User: The target is a MobA-like NTP transferase domain-containing protein from Enterobacterales, possibly just one domain of it: MATDQADALILAAGLSSRMGSWKMMLPYRQGTILDAAINNALGFCSRVVLVTGYRGDELHQRYSGYAQICLVANADYHQGMFSSIRCGVQHIESQHFFLALGDMPCISSSIYAQLWQQRGDYCLIPRFAGGKGHPVLLPQRLIETVQRATPEQNMKQIIQSDEPRYLAVENPAIHWDIDTPEQYRQLPQSVNA

The starting design is a 63-residue minibinder: SEKEALLEFIDRNEDALREQGFPSEFLDAFRSDLRNEPEFSEEEKERIAREYLELFQDVLEAQ

Computed backbone of the complex, before any changes:
């Protein structure tokens, strides 16, 4: 692959009211939900920027010492997901980067690879059965737009204003975030390639 | 309340839950959030407690 340097911005800063807890440390396979999300991204990406907030010191302790993980604390995580994105994009070093969620443990490295192959000067959103999903692939130029945005804006609005493109993928896992205990219970036992 | 039932279940079964992979840090945070999280309505807290009690019981019973 040309360059082969891809950053993934993984958001792990928030508390979900519907889960009522710190869901990313729920056990999954040989580790935790967040472990799986990070490992899947690193199966393709060269580097992860992990944005923390709620109980961030504990995550920094868990992931310190991994050269491929850049830990970024967002003290303003109570302001919502967009504040975490704004905090994390400052540490992106690649010309294109993924925006990924720490509560999506089933996004395989092949999905990252498929999106990367179709990268360009546009936002690229994966789609399955007509539904949009994650991770999204973003050009570096969008970082300045994110940093200049007002607090009333959000990432979805910024992406939609930039005329995004879509990539059909054959994998429903791009829709699987863990937001309830029932969703956690329904996670597959095996990794999709 | 179902919140109180869940908190008691976690206290009584903490070692077993940890053996199933639940980190102690998660169990501590979960108890704290249920007791203290101001953004949950009482209806949400009771629903969350009911679902997690079922989940934890299923995890321990699957052994």
């Amino acid at each position: 692959m040309a360059t082969d340097q891809a950053d993934a911005l993984i958001l792990a800063a928030g508390l979900s009211s519907r889960m009522g807890s710190w869901k990313m440390m729920l056990p999954y396979r040989q580790g935790t939900i967040l472990d799986a999300a990070i490992n899947n991204a690193l199966g393709f990406c060269s580097r992860v920027v992990l944005v923390t907030g709620y109980r961030g010191d504990e995550l920094h302790q868990r992931y310190s010492g991994y050269a491929q993980i850049c830990l970024v604390a967002n003290a303003d995580y109570h302001q919502g997901m967009f504040s975490s994105i704004r905090c994390g994009v400052q540490h992106i070093e690649s010309q294109h980067f993924f925006l990924a969620l720490g509560d999506m443990p089933c996004i395989s490295s092949s999905i990252y690879a498929q999106l990367w192959q179709q990268r360009g000067d546009y936002c690229l959103i994966p789609r399955f059965a007509g539904g949009k999903g994650h991770p999204v692939l973003l050009p570096q130029r969008l970082i300045e737009t994110v940093q200049r945005a007002t607090p009333e804006q959000n990432m979805k609005q910024i992406i939609q204003s930039d005329e995004p493109r879509y990539l059909a993928v054959e994998n429903p896992a791009i829709h699987w975030d863990i937001d309830t205990p029932e969703q956690y219970r329904q996670l597959p036992q095996s990794v999709n390639a | 309340s179902e919140k109180e039932a869940l908190l008691e279940f976690i206290d009584r079964n903490e070692d077993a839950l940890r053996e199933q992979g639940f980190p102690s840090e998660f169990l501590d945070a979960f108890r704290s959030d249920l007791r203290n999280e101001p953004e949950f309505s009482e209806e949400e807290k009771e629903r969350i407690a009911r679902e997690y009690l079922e989940l934890f019981q299923d995890v321990l019973e699957a052994q």

Where do they meet?

Model: The site consists largely of target loops, including L15 to W22, M25 to P27, T32, Y54 and R55, along with helical residues such as E58, P181, Y184 and R185. The binder's second helix and its flanking loops lie against the side with W22 and Y54, while its third helix runs past target M19 toward R185. All structures and binding effects described here are computed predictions, not laboratory measurements.

User: What does E25M do? Binder E25, in the second helix, only grazes target W22 and E58.

Model: The modelled interaction gets stronger, and this mutant becomes the running best. The new methionine packs against target W22, M25 and E58, although binder L55 loses touch with target P181. A flexible, nonpolar side chain probably suits the tryptophan and methionine better, and it also removes a negative charge from beside target E58.

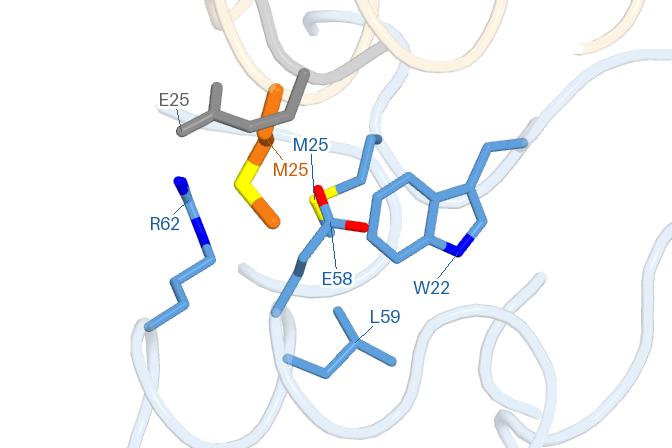
E25M is shown with target W22, M25 and E58, with the old side chain in gray, the new one in orange and target residues in blue. In every panel, a dashed line is a polar contact in that particular model; the text goes by what most predictions agree on, which may be fewer bonds.

User: How about S32D? That serine, also in the binder's second helix, brushes target R55.

Model: It comes out ahead in the prediction and is carried forward. D32 forms a salt bridge with target R55, while binder D33 gives up its own bridge to that arginine. The charge pair is thus handed over, and position 32 may simply offer the better geometry.

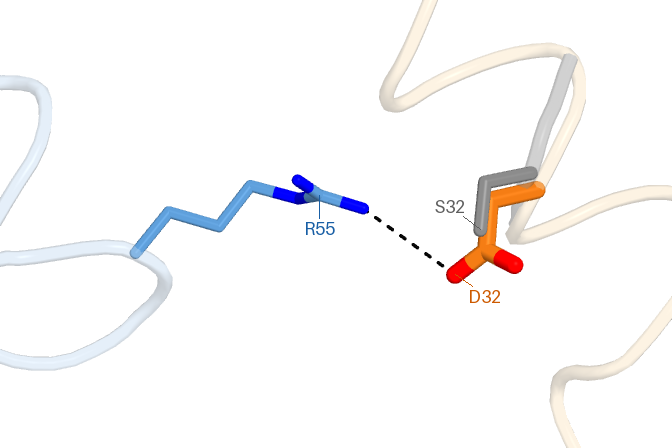
S32D is shown beside target R55.

User: What happens with R47E? Binder R47, in the third helix, hydrogen-bonds to the backbone of target R18 and lies near that residue's positive charge.

Model: The predicted loss is large, so R47 stays. The mutant has no reliable placement on the target, so its contacts cannot be read. Reversing the charge might seem to relieve repulsion, but arginine can donate hydrogen bonds to backbone carbonyls and glutamate cannot. That backbone grip likely matters more than the nearby like charge.

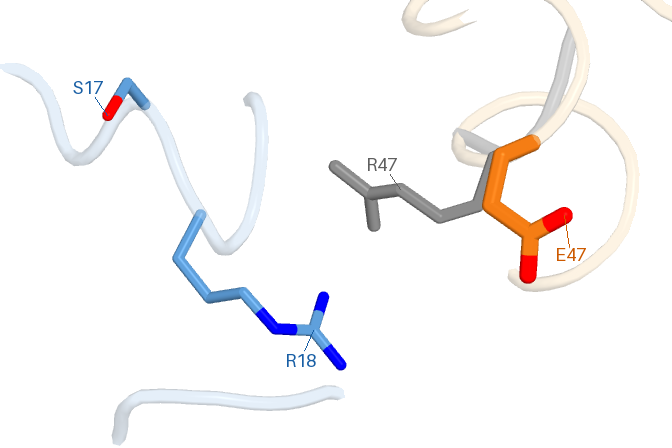
R47E is shown near target S17 and R18, with the mutant laid onto the earlier design's pose.

User: And A29Q? The alanine sits in the binder's second helix, against target W22 and R55.

Model: This mutant falls far behind the running best in the prediction and is dropped. It too leaves the binder's position uncertain. A plausible explanation is space: alanine lets the helix lie close to W22 and R55, where a longer, polar glutamine may not fit.

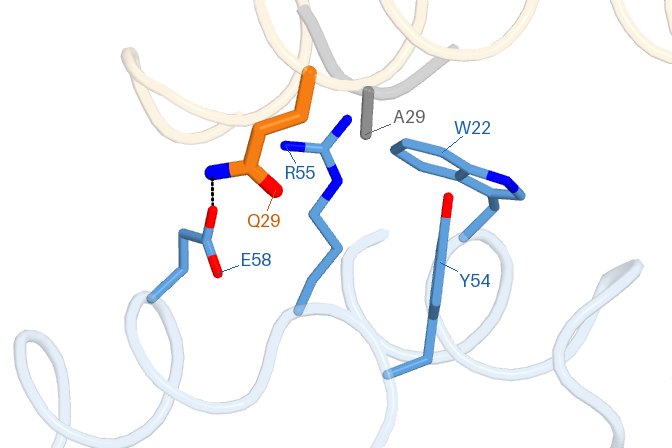
A29Q is shown with target W22, Y54, R55 and E58.

User: What about G21M with F40A? Both are in binder loops, where G21 skims target P27 and F40 rests on target S17 and G20.

Model: Together they make the modelled interaction much weaker, and neither is kept. Binder M21 packs on target P27, but A40 makes no lasting contact. Elsewhere, binder I48 and L55 gain packing, while P23 leaves target T32 and R47 loses its hydrogen bond to target R18. Removing the aromatic cover from the target loop could hurt, as could replacing a flexible glycine, and this mutant cannot separate those effects.

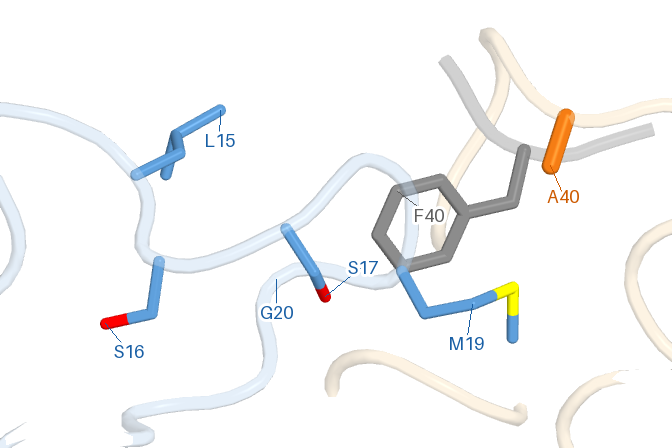
F40A is shown with the target loop residues L15, S16, S17, M19 and G20.

User: How does E37M fare? In the running best, this binder loop glutamate makes only glancing contact with target L15.

Model: It gives a predicted loss, so E37 remains. M37 does pack on target L15 and Y54, and binder D33 and I48 pick up contacts. However, binder F26 and Y52 come away from target S21, and Y52 also leaves P181. The extra local packing may come at the cost of seating the central aromatic residues less well.

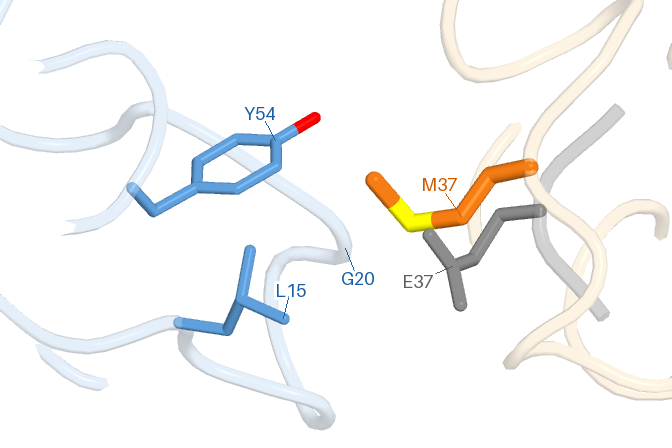
E37M is shown with target L15, G20 and Y54.

User: What comes of Q20K with P23L? Binder Q20, in the first helix, hardly reaches target P27, and P23, in the following loop, lies against target T32.

Model: The pair brings a predicted gain, and both mutations enter the running best. K20 remains at the fringe of P27, and L23 packs on T32 as the proline did. Farther away, binder E37 settles against target L15, and R47 adds a hydrogen bond to the backbone of target S17. A small adjustment of the whole binder could be responsible, but this comparison credits neither mutation individually.

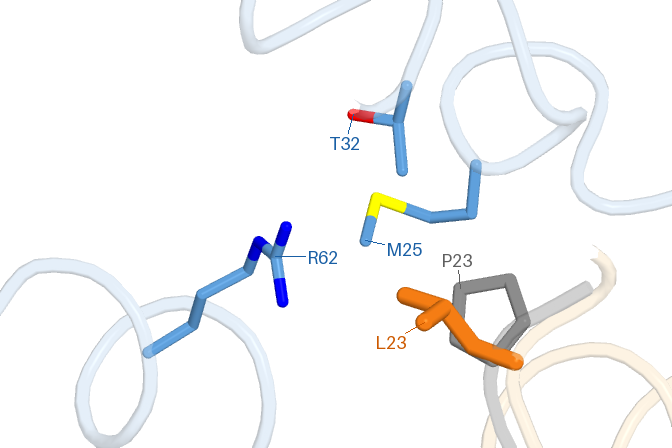
P23L is shown with target M25, T32 and R62.

User: What does R47E do in this background, where binder R47 hydrogen-bonds to the backbone of both target S17 and R18?

Model: The modelled interaction again gets far weaker, and the arginine is retained. E47 has no stable contact with the target, and binder Y52 stops packing on target S21, although D33 regains its bridge to target R55. This supports the idea that the loop backbone needs a hydrogen-bond donor here.

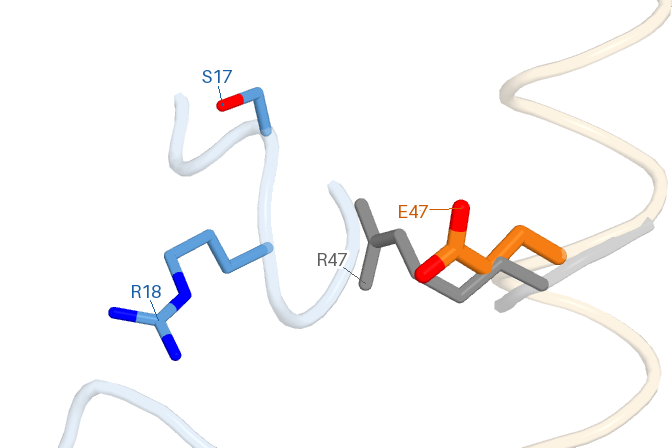
R47E is shown next to target S17 and R18.

User: And D58E? Binder D58, in the third helix, forms a salt bridge with target R185.

Model: In the prediction it comes out behind, leaving D58 in place. The glutamate keeps the bridge and adds packing on R185, and binder D33 pairs with target R55. Yet binder F26 loses target S21, E37 loses L15, and R47 loses its bond to the R18 backbone. The charge is unchanged, so the longer side chain may be nudging the binder out of register.

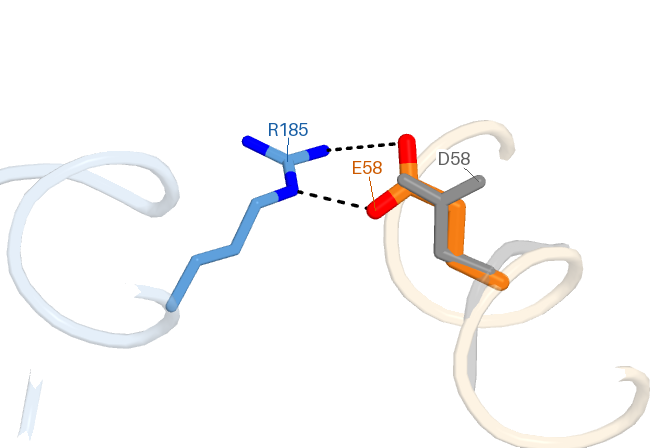
D58E is shown with target R185.

User: What about K20Q, which restores the original glutamine? Binder K20 has only marginal contact with target P27.

Model: The result is a predicted loss, so lysine stays. Q20 is just as marginal at P27. Binder D33 bridges to target R55, but binder M25 separates from target M25, and F26 and Y52 lose contacts with target S21. This isolates position 20: with L23 present, lysine is favored over glutamine, though its direct contacts do not explain why. The separate value of P23L remains unknown.

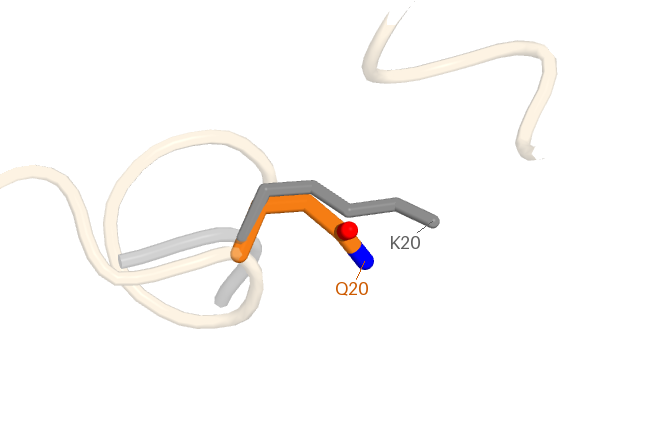
K20Q is shown with no target residue close enough to be drawn.

User: Suppose R18E is combined with R47E. The binder's own R18, in the first helix, has no regular target contact, while R47 holds the backbone of target S17 and R18.

Model: The modelled interaction is much weaker, and both mutations are discarded. Neither glutamate engages the target consistently. Binder D33 bridges to target R55, while binder M25 and F26 each lose some packing. R47E alone already causes a large predicted loss, so little can be concluded about R18E except that it offers no rescue.

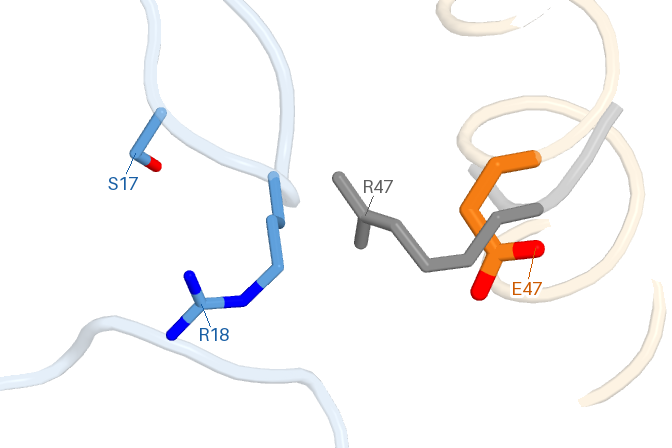
R47E, from the double mutant, is shown with target S17 and R18.

User: What does L53R do? That leucine is in the binder's third helix and makes no persistent contact with the target.

Model: The prediction puts this mutant ahead, making it the running best. R53 does not engage the target either, but binder F40 now packs on target S16, and E44 hydrogen-bonds to target S17. The effect is presumably indirect, perhaps through how the helix sits, and the contacts do not reveal the mechanism.

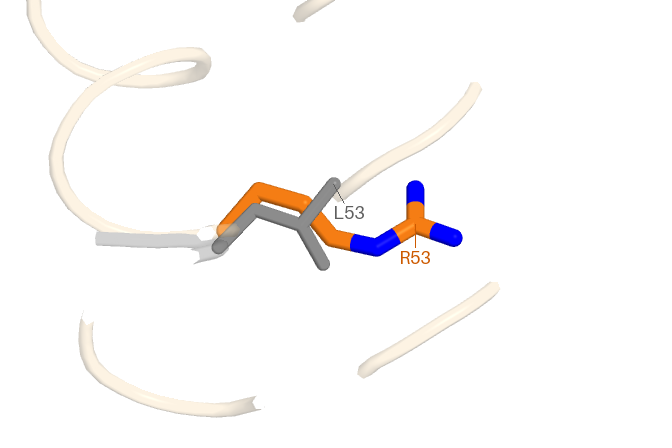
L53R is shown with no target residue near enough to appear.

User: How about F30S? Binder F30, in the second helix, leans on target S21.

Model: A large predicted loss follows, so F30 is kept. The serine no longer holds any contact with the target. Although binder D33 bridges to target R55, F26 slips off target S21, and F40 and E44 lose target S17. The phenyl ring probably fills space against the loop and supports neighboring binder residues, which a small polar group cannot do.

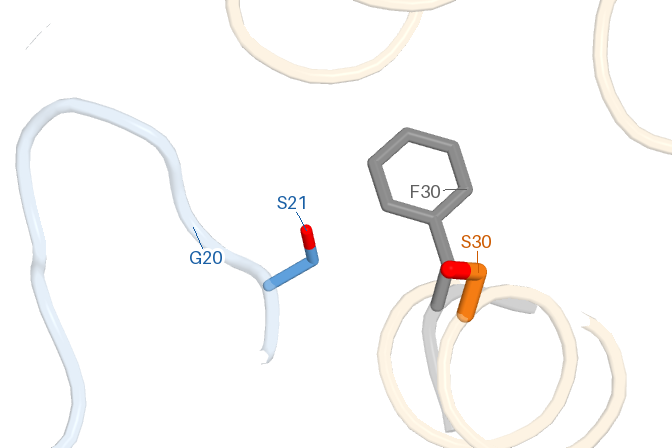
F30S is shown with target G20 and S21.

User: What about Y52F with L55R, both in the binder's third helix? Y52 packs on target M19, S21 and P181 and hydrogen-bonds to S21 and the M19 backbone. L55 lies against target Y184 and R185.

Model: This pair finishes far behind in the prediction and is not adopted. No dependable binding arrangement emerges. Phenylalanine lacks the tyrosine's hydrogen-bonding hydroxyl, while arginine would replace nonpolar packing with a positive charge beside target R185. Either change, or both, could be responsible.

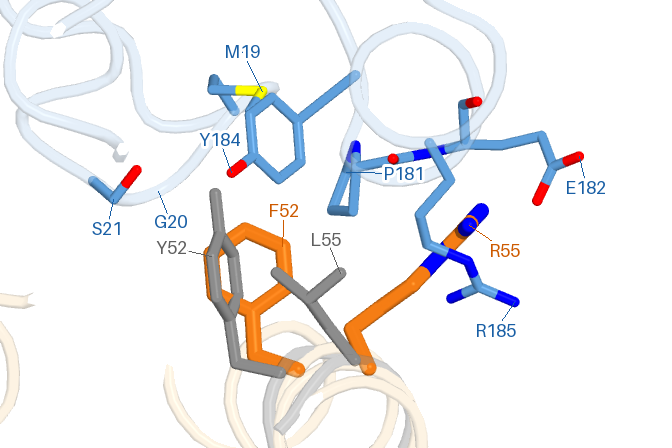
Y52F and L55R are shown near target M19, S21, P181, Y184 and R185, with the mutant laid onto the earlier design's pose.

User: And Y52N, replacing that same tyrosine with its packing and hydrogen bonds around target M19, S21 and P181?

Model: The modelled interaction gets weaker, so the tyrosine stays. N52 still hydrogen-bonds to the backbone of target M19, but loses the ring's packing and the bond to S21. Binder I48 gains contact with target M19, while F40, E44 and R47 lose contacts at target S16 and S17. Asparagine seems to reproduce only part of tyrosine's role, lacking its bulk and reach.

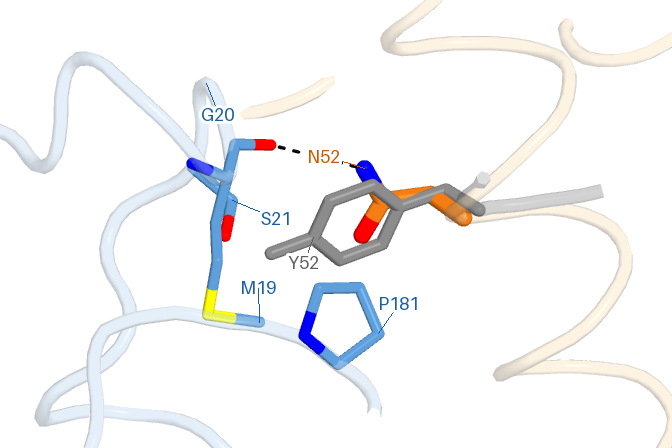
Y52N is shown with target M19, G20, S21 and P181.

User: Which design is best overall?

Model: It is the one carrying Q20K, P23L, E25M, S32D and L53R: SEKEALLEFIDRNEDALREKGFLSMFLDAFRDDLRNEPEFSEEEKERIAREYRELFQDVLEAQ

Its modelled interaction is far stronger than that of the starting design, and its interface is predicted with confidence.

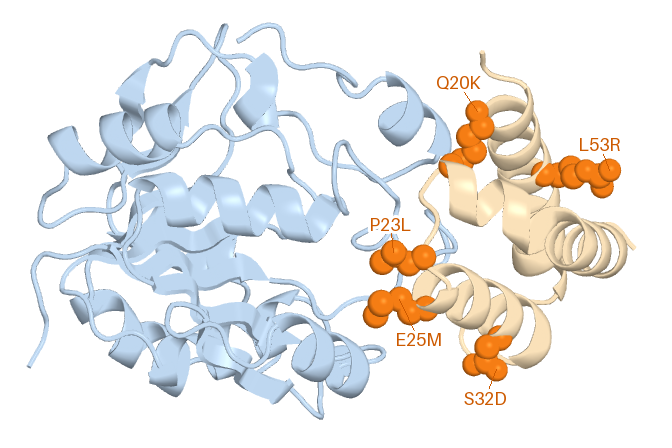
The final complex is shown with the target in pale blue, the binder in pale orange and side chains that differ from the start as orange spheres.

User: So what does this target want from a binder?

Model: The predictions favor a close grip on the target loop from L15 to S21. Binder R47 donates hydrogen bonds to its backbone, Y52 combines aromatic packing with hydrogen bonding, and F30 and F40 cover it with their rings, though F40 is never changed alone.

Around target W22 and M25, they favor nonpolar packing from binder M25, alongside F26, with a small alanine at 29. Aspartates at binder 32 and 58 pair with target R55 and R185, and L55 rests on target Y184 and R185. Binder K20 and R53 are also preferred, apparently for indirect reasons.

The predictions disfavor glutamate at binder 47, glutamine at 29, and small polar replacements at 30 or 52. They also count against methionine at 37 and glutamate at 58, where added local packing comes with lost contacts elsewhere along the target loop.